# A nanobody against a bacterial zinc-finger protein

The target, a ubiquitin-hydrolase Zn-finger-containing protein from Micrococcaceae: MENRSNNRPIPGISLSSVPSGTGCLECLSGAEPGWWVHLRRCAQCGHIGCCDSSPSQHASAHARTLGHPVITSYEPEEDWFYETNTKKFFRGPRLPDPQSRPLEQPVPAPAEKVPTDWRERIHR

The starting nanobody: DVQLVESGGGLVNPGGSLRLSCAASGRTFSSYSMGWFRQAPGKEREFVVAIKSDGTTADAVSLEGRFTISRDNAKNTVYLQINSLRPEDTAVYYCASNFDYYDDDLPSPKYYDYWGQGTLVTVSS

This is the structural model for those sequences.
């Protein structure tokens, strides 16, 4: 993490974007198989999508299709940002609350959709 | 279980280079992401760089590309090449393995299941 002295905006980040919800938007809207491992937040529009280990990889798909290449973790107590085109991690500005998914939400989620062998079904 | 052993630390001059090694034993190494972290005295553990099983890498912007990871799956070893060393790079460097998650958990220490004991790098001031 580096404190920068110049006040240049970080491309792909909107300080007014709010999260779309508590889980992966597409999975909760009926996409199959409908479960995810970890969640990511689009730093530009607030889209909450499932991570690249998840079966559906909706956060990356959103980044590509919308041209929103900056994501941040939506997992508790994580503050990293990731620029998907350059594959660089960095610390970014605080975005509007909430800062993460609900603490009580299981991982993977939602519990009723997660197969018992889910670890064999994640992407590498 | 996987065991990780770092080596190659030592005292170096500013502007110099150093190559650290992390030898893995136990389970098949080639299926996992591997990462390097560091911890300076009195500071929190910091993400440096990681490499996925498919060879893609990710690193921290703040380190300005001075840290390069590579892997040799035949030897079950990852390497960290550190260039243009500065006194602020003085730290214990840790190798870690993340066998359940790859791309988007790389900077999060809590998702690494296996950790080495660390190797000390000291850059003279």
């Amino acid at each position: 993490m580096e404190n920068r002295s110049n006040n240049r905006p970080i491309p792909g980040i909107s300080l007014s974007s709010v999260p779309s919800g508590t889980g992966c938007l597409e999975c909760l809207s009926g996409a199959e198989p409908g479960w995810w491992v970890h969640l990511r937040r689009c730093a530009q529009c607030g889209h909450i999508g499932c991570c690249d280990s998840s079966p559906s990889q909706h956060a990356s798909a959103h980044a590509r299709t919308l041209g929103h290449p900056v994501i941040t973790s939506y997992e508790p107590e994580e503050d990293w940002f990731y620029e998907t085109n350059t594959k660089k991690f960095f610390r970014g500005p605080r975005l509007p609350d909430p800062q993460s998914r609900p603490l009580e939400q299981p991982v993977p989620a939602p519990a009723e959709k997660v197969p018992t062998d889910w670890r064999e079904r994640i992407h590498r | 279980d996987v065991q990780l052993v770092e080596s190659g630390g030592g005292l170096v001059n500013p502007g110099g280079s150093l190559r650290l090694s992390c030898a893995a034993s136990g389970r098949t190494f080639s299926s996992y992401s591997m990462g390097w972290f560091r911890q300076a005295p009195g500071k929190e553990r910091e993400f440096v760089v990681a490499i996925k099983s498919d060879g893609t890498t990710a690193d921290a912007v703040s380190l300005e590309g001075r840290f390069t990871i590579s892997r040799d799956n035949a030897k079950n070893t990852v390497y960290l090449q550190i260039n243009s060393l500065r006194p602020e790079d003085t730290a214990v460097y840790y190798c870690a393995s993340n066998f359940d998650y790859y791309d988007d958990d790389l900077p999060s220490p809590k998702y690494y299941d296996y950790w080495g004991q660390g190797t000390l790098v000291t850059v003279s001031s």

The site combines target strand residues, including R40, Y82 and K87 to F90, with loops carrying H38, D52, S53, E78, W80 and I122 to R124. The nanobody meets it with CDR3, CDR2 and some framework. Numbering is sequential along each chain, with no antibody scheme applied. However believable, every structure and binding effect here is a prediction, not a measurement.

## CDR3 and its neighbours

What happens with D104F and Y111F, both in CDR3? The modelled interface deteriorates sharply, and no reliable pose emerges. In the starting design, D104 forms a salt bridge with target R40 and a hydrogen bond to the backbone of target D52, while Y111 hydrogen-bonds to target E78. Phenylalanine can make none of these bonds, though either loss might be the costly one.

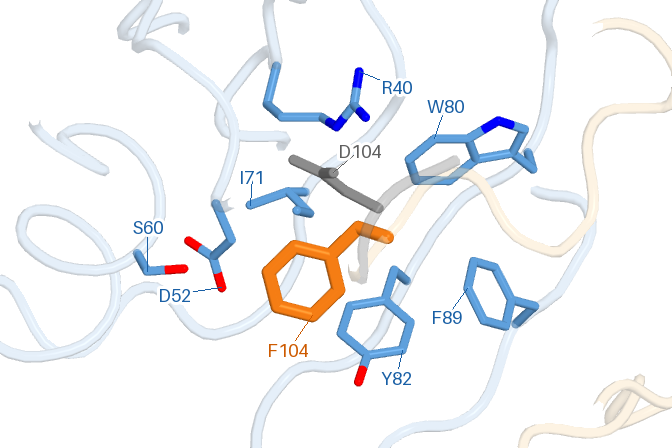
D104F near target R40, D52 and Y82, with the old side chain gray, the new one orange and target residues blue. These views use one predicted model apiece and draw its polar contacts as dashes; a bond that most other predictions lack is treated as absent in the text.

How does A58W in CDR2 fare alongside D103N and P107W in CDR3? Again the modelled interface deteriorates severely, leaving the binder's placement uncertain. A58 and P107 both rest against target F89, where two tryptophans may be too bulky. Any benefit from removing the charge of D103, beside target D52, cannot be seen.

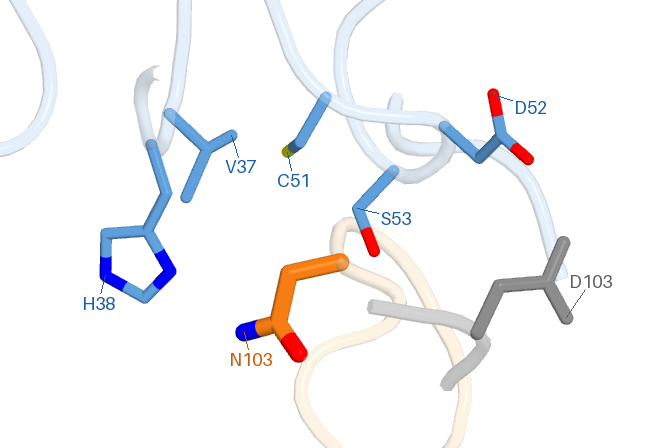
D103N near target H38, D52 and S53, with the variant laid onto the earlier design's pose.

What do the CDR3 mutations D100G and Y102G do? They greatly improve the modelled interface, and this design becomes the current lead. The old side chains made little contact. Now G100 grazes target H123 and R124, and the G102 backbone hydrogen-bonds to target S53. Binder K52 also bonds to the backbone of target R124, while binder T56 and D103 reach target K87. Together, the glycines may let the loop settle closer.

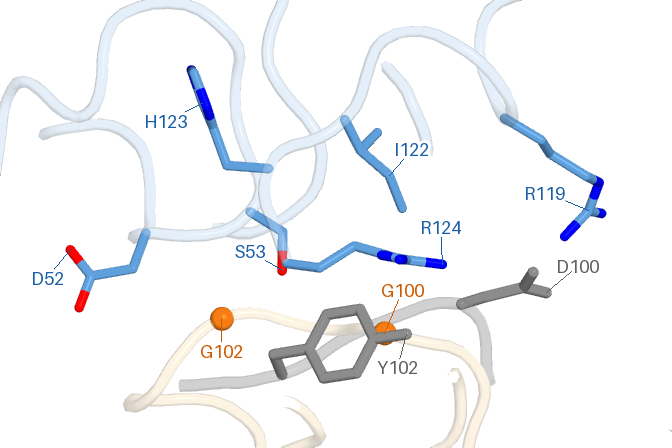
Y102G and D100G near target D52, S53, H123 and R124.

What comes of Y101S, P107I and Y111T, all in CDR3? The modelled interface holds about level, so the lead stays. Position 101 stops packing against target I122, and position 111 loses its hydrogen bonds to target H38 and E78. I107 covers target W80 and F89 as proline did. Neither tyrosine seems indispensable here, though the contacts do not explain why losing them costs so little.

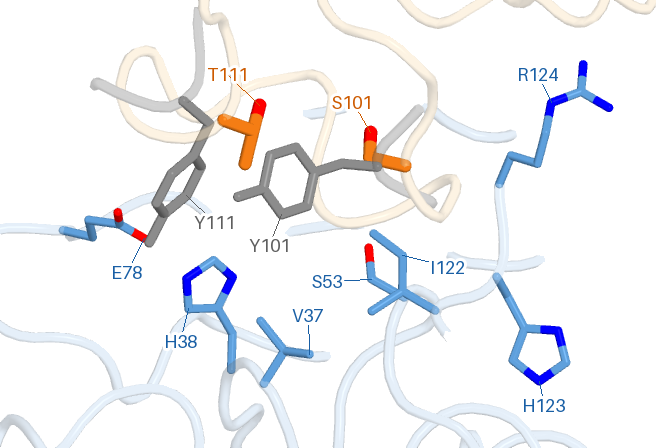
Y101S and Y111T near target H38, E78 and I122.

How does the lead take S31H in CDR1 with Y101R and D104H in CDR3? Its modelled interface deteriorates. H31 has no lasting contact, and R101 only brushes target I122, which the tyrosine leaned on. H104 still hydrogen-bonds to target R40 and lies against target I71, W80 and Y82, but the salt bridge is gone. That lost charge pairing is a plausible cause.

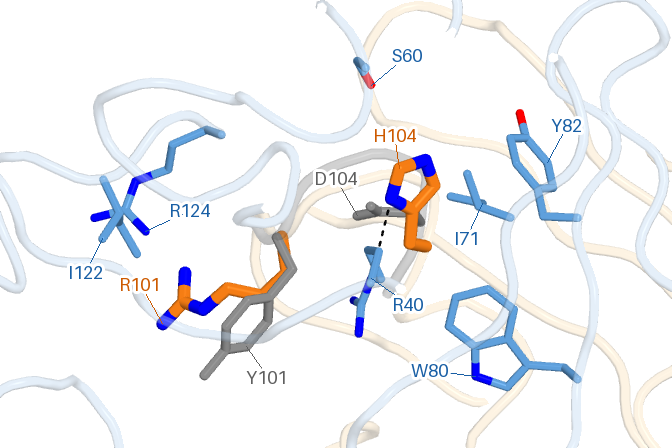
D104H and Y101R near target R40, W80, Y82 and I122.

## Around target K87 and R40

What does D103L do on its own in CDR3? The modelled interface improves, and the mutation is carried forward. The aspartate had a salt bridge with target K87 but sat near the like charge of target D52. Leucine removes that repulsion and packs against the lysine, whose long stem is nonpolar. Binder A58 and D59 also gain contacts with target K87. These gains apparently outweigh the salt bridge.

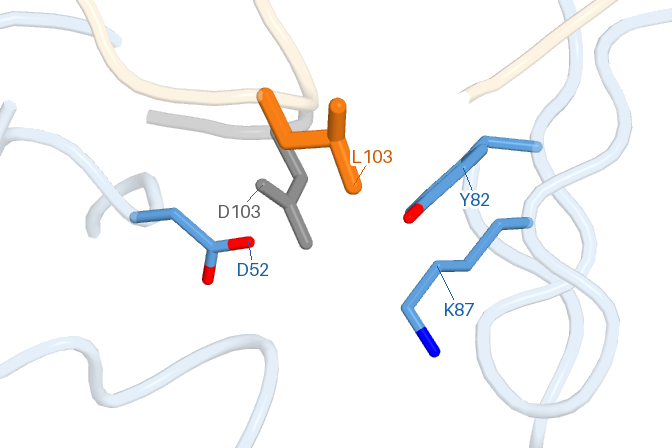
D103L near target D52, Y82 and K87.

Does T56I in CDR2 make a difference? The modelled interface is essentially unchanged, and threonine stays. Both β-branched side chains rest against target K87, so swapping a hydroxyl for more hydrocarbon seems to add little.

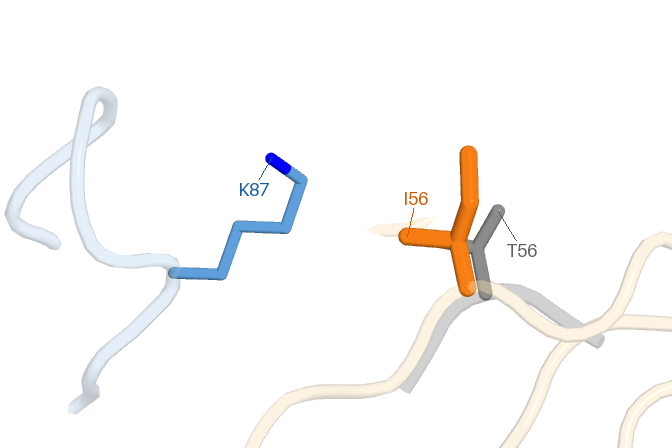
T56I beside target K87.

What follows from D105K in CDR3? This single mutation makes the modelled interface deteriorate steeply. Lysine keeps the hydrogen bond and packing with target H38, but the salt bridge to target R40 gives way to two positive charges side by side. Binder Y101 and Y111 also lose contacts with target H38. The charge reversal next to the arginine is the likeliest explanation.

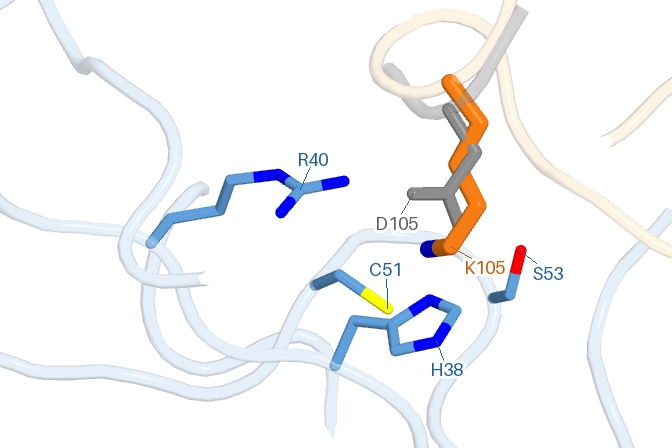
D105K near target H38, R40 and S53.

## The target's tail and aromatic patch

What about D59W in CDR2 with F99E and G102Q in CDR3? The modelled interface deteriorates. E99 trades packing for a salt bridge with target R124, and Q102 spreads across target D52, S53, H123 and R124. However, W59 keeps only its backbone bonds, dropping the salt bridge to target K88, and binder K52 lets go of target R124. The new contacts appear not to repay the losses.

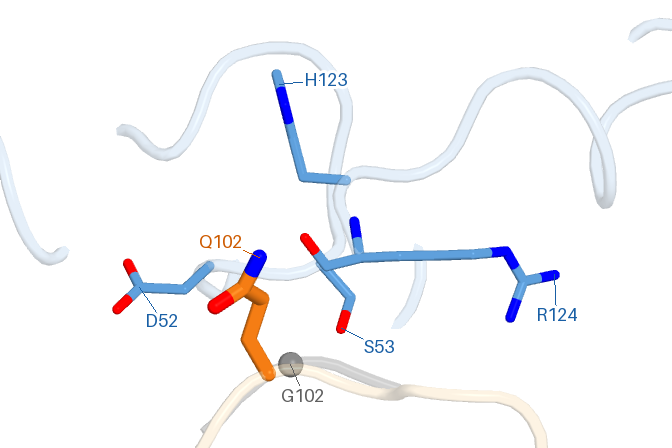
G102Q near target D52, S53, H123 and R124.

Where do N98V, P107G and S108P in CDR3 take the design? To an improved modelled interface, and all three join the current lead. Position 98 has no stable target contact before or after. G107 gives up most of proline's contact with target W80 and F89, while P108 rests on target W80 in place of serine's hydrogen bonds to it and to target E78. Proline suits an aromatic face, and moving it may favor a useful loop shape, but the contacts alone do not account for the gain.

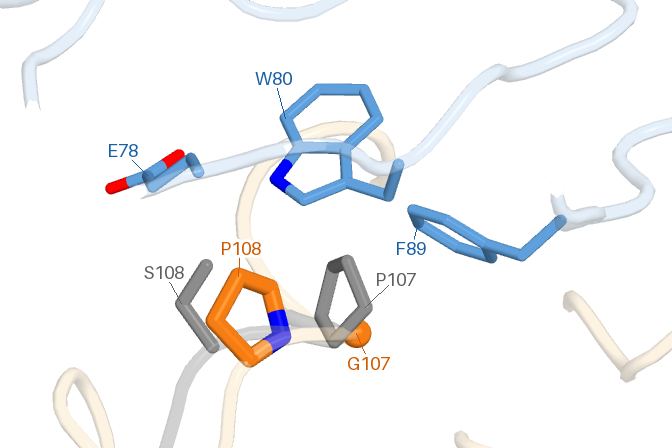
S108P and P107G near target E78, W80 and F89.

## The loop over target D52 and S53

What is the effect of K52R in CDR2 with G102Y and D104S in CDR3? The modelled interface deteriorates. Binder R52 loses the lysine's hydrogen bond to the backbone of target R124. Y102 lies against target D52, H123 and R124 but lacks glycine's backbone bond to target S53. S104 hydrogen-bonds to target D52 and no longer pairs with target R40, and binder D105 slips off target H38.

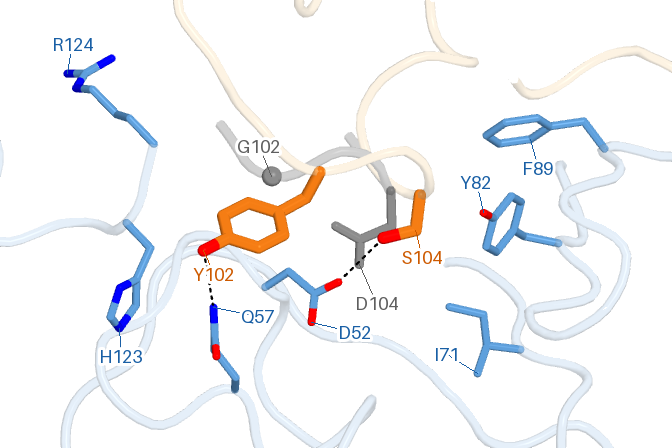
D104S and G102Y near target D52, Y82, H123 and R124.

And G102F with D104S, leaving binder K52 alone? Here too the modelled interface deteriorates. F102 sits much as the tyrosine did, and the same links to target S53, R40 and H38 disappear. So K52R is not needed for a decline, although the ring at 102 and the missing charge at 104 cannot be told apart as causes.

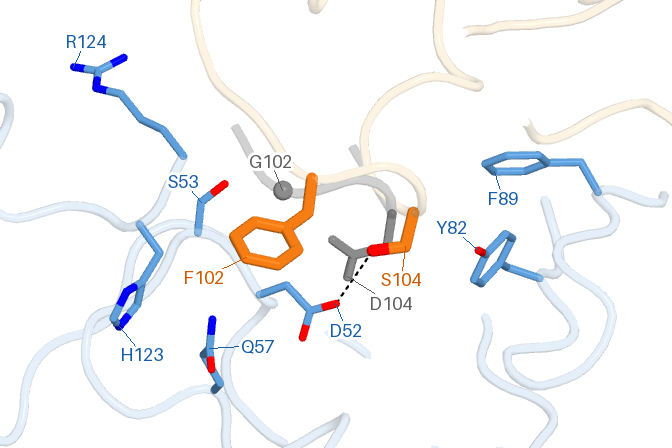
D104S and G102F near target D52, S53, Y82 and R124.

What results from T57D in CDR2 with G100D and L103Y in CDR3? A large deterioration of the modelled interface. Position 57 only grazes target K87 either way. D100 retains just a faint touch on target R124, and binder F99 stops packing there. Y103 leaves target K87 and merely brushes target S53. Undoing a glycine and the leucine together may unseat this stretch of loop.

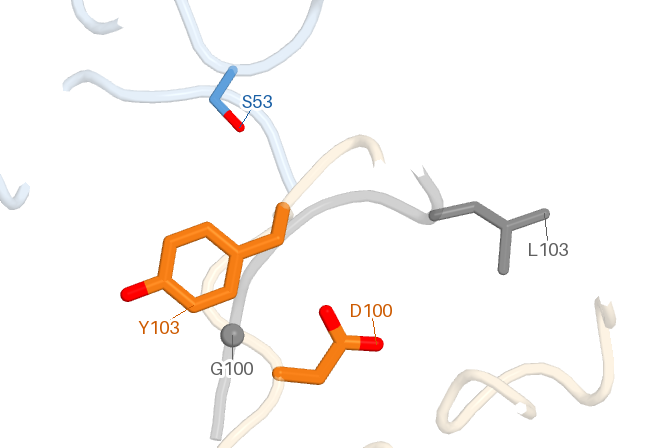
L103Y and G100D near target S53, with the old binder laid onto the new pose.

## The flanks at target E78 and K88

How do G107P, P108A and Y111S work out in CDR3? The modelled interface deteriorates. P107 regains its place on target W80 and F89, but A108 leaves the tryptophan, and S111 loses the tyrosine's hold on target H38 and E78. Since threonine at 111 was tolerated in an earlier combination, undoing the proline arrangement may matter, though this round cannot isolate it.

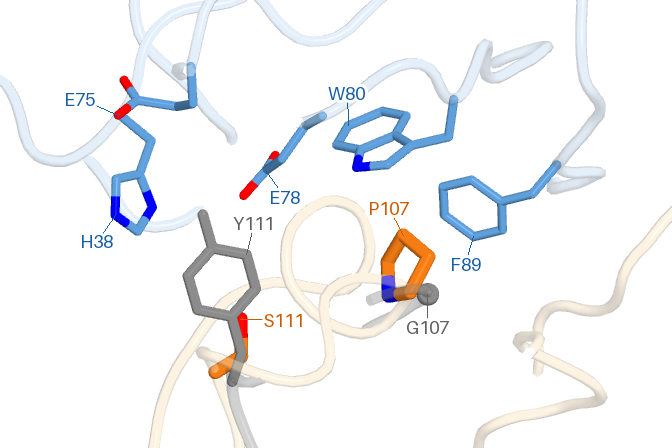
Y111S and G107P near target H38, E78, W80 and F89.

What happens when D59E in CDR2 accompanies L103F in CDR3? With this pair the modelled interface deteriorates. E59 keeps the backbone bonds to target K87 and F89 and the salt bridge to target K88. F103 packs against target K87 just as leucine does. Both side chains are larger, but the contacts offer no clear explanation.

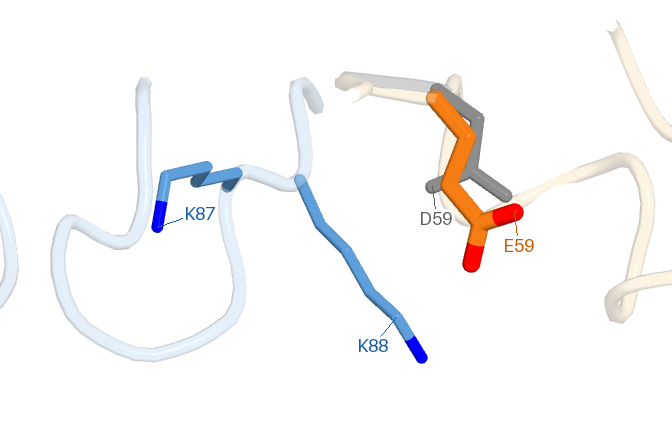
D59E beside target K87 and K88.

What do Y101L, G102A and Y111H bring to CDR3? A deterioration in the modelled interface. A102 preserves the backbone bond to target S53 and adds packing there and on target D52. L101 loses contact with target H38, however, and H111 retains only a trace of the tyrosine's contact with target E78. Lost tyrosine contacts or reduced backbone freedom could be responsible.

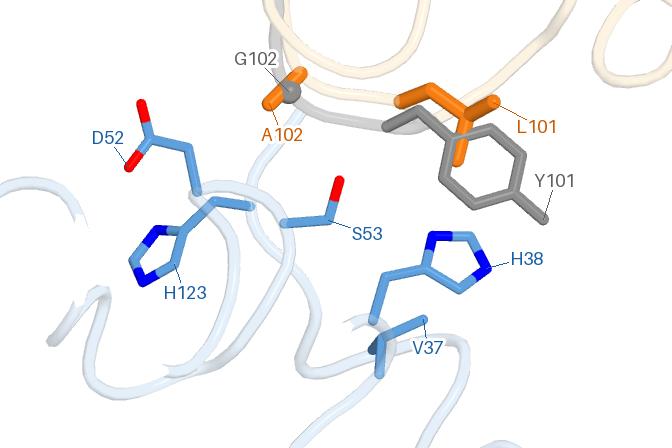
G102A and Y101L near target H38, D52 and S53.

How does the lead respond to D59S in CDR2? The modelled interface stays about the same, and aspartate is retained. Serine keeps the backbone bonds to target K87 and F89 and replaces the salt bridge to target K88 with a hydrogen bond. A short polar side chain seems sufficient here.

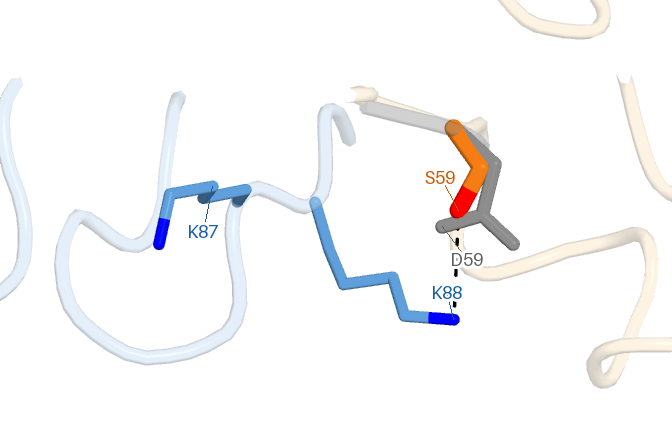
D59S beside target K87 and K88.

## What this target asks of a binder

The best design comes from round 10 and carries N98V, D100G, Y102G, D103L, P107G and S108P. Its modelled interface is confidently placed and far better than the starting one.

Its sequence: DVQLVESGGGLVNPGGSLRLSCAASGRTFSSYSMGWFRQAPGKEREFVVAIKSDGTTADAVSLEGRFTISRDNAKNTVYLQINSLRPEDTAVYYCASVFGYGLDDLGPPKYYDYWGQGTLVTVSS

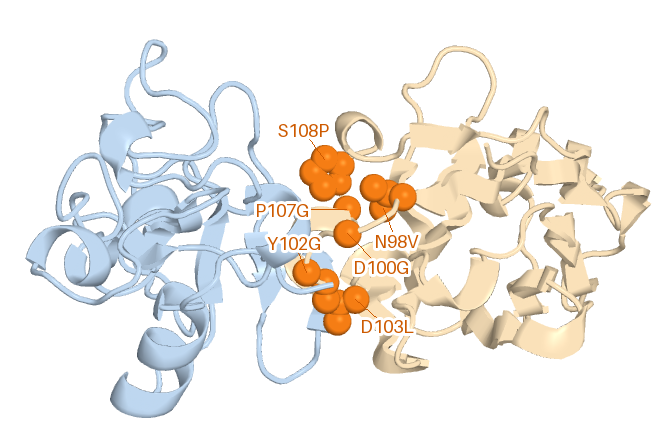
The final complex, with the target pale blue, the binder pale orange and side chains that differ from the start as orange spheres.

The predictions favor acidic side chains at binder positions 104 and 105, facing target R40. The evidence is most direct at 105, while every replacement at 104 fares worse but comes with other mutations. They also favor the glycine pair at 100 and 102, leucine at 103 against target K87, and proline at 108 on target W80, together with G107 and V98.

Along the target's K87 to F90 strand, binder D59 and V61 supply backbone hydrogen bonds while binder F47 and A58 pack on target F89, and either aspartate or serine serves at 59. Binder Y101 and Y111 cover target H38 and E78, though they appear replaceable in at least one setting.

Above all, the predictions argue against a positive charge at 105. More tentatively, they discourage bulky rings at 58, 102 to 104 and 107, and extra contacts gained at the expense of the links to target R40 and S53.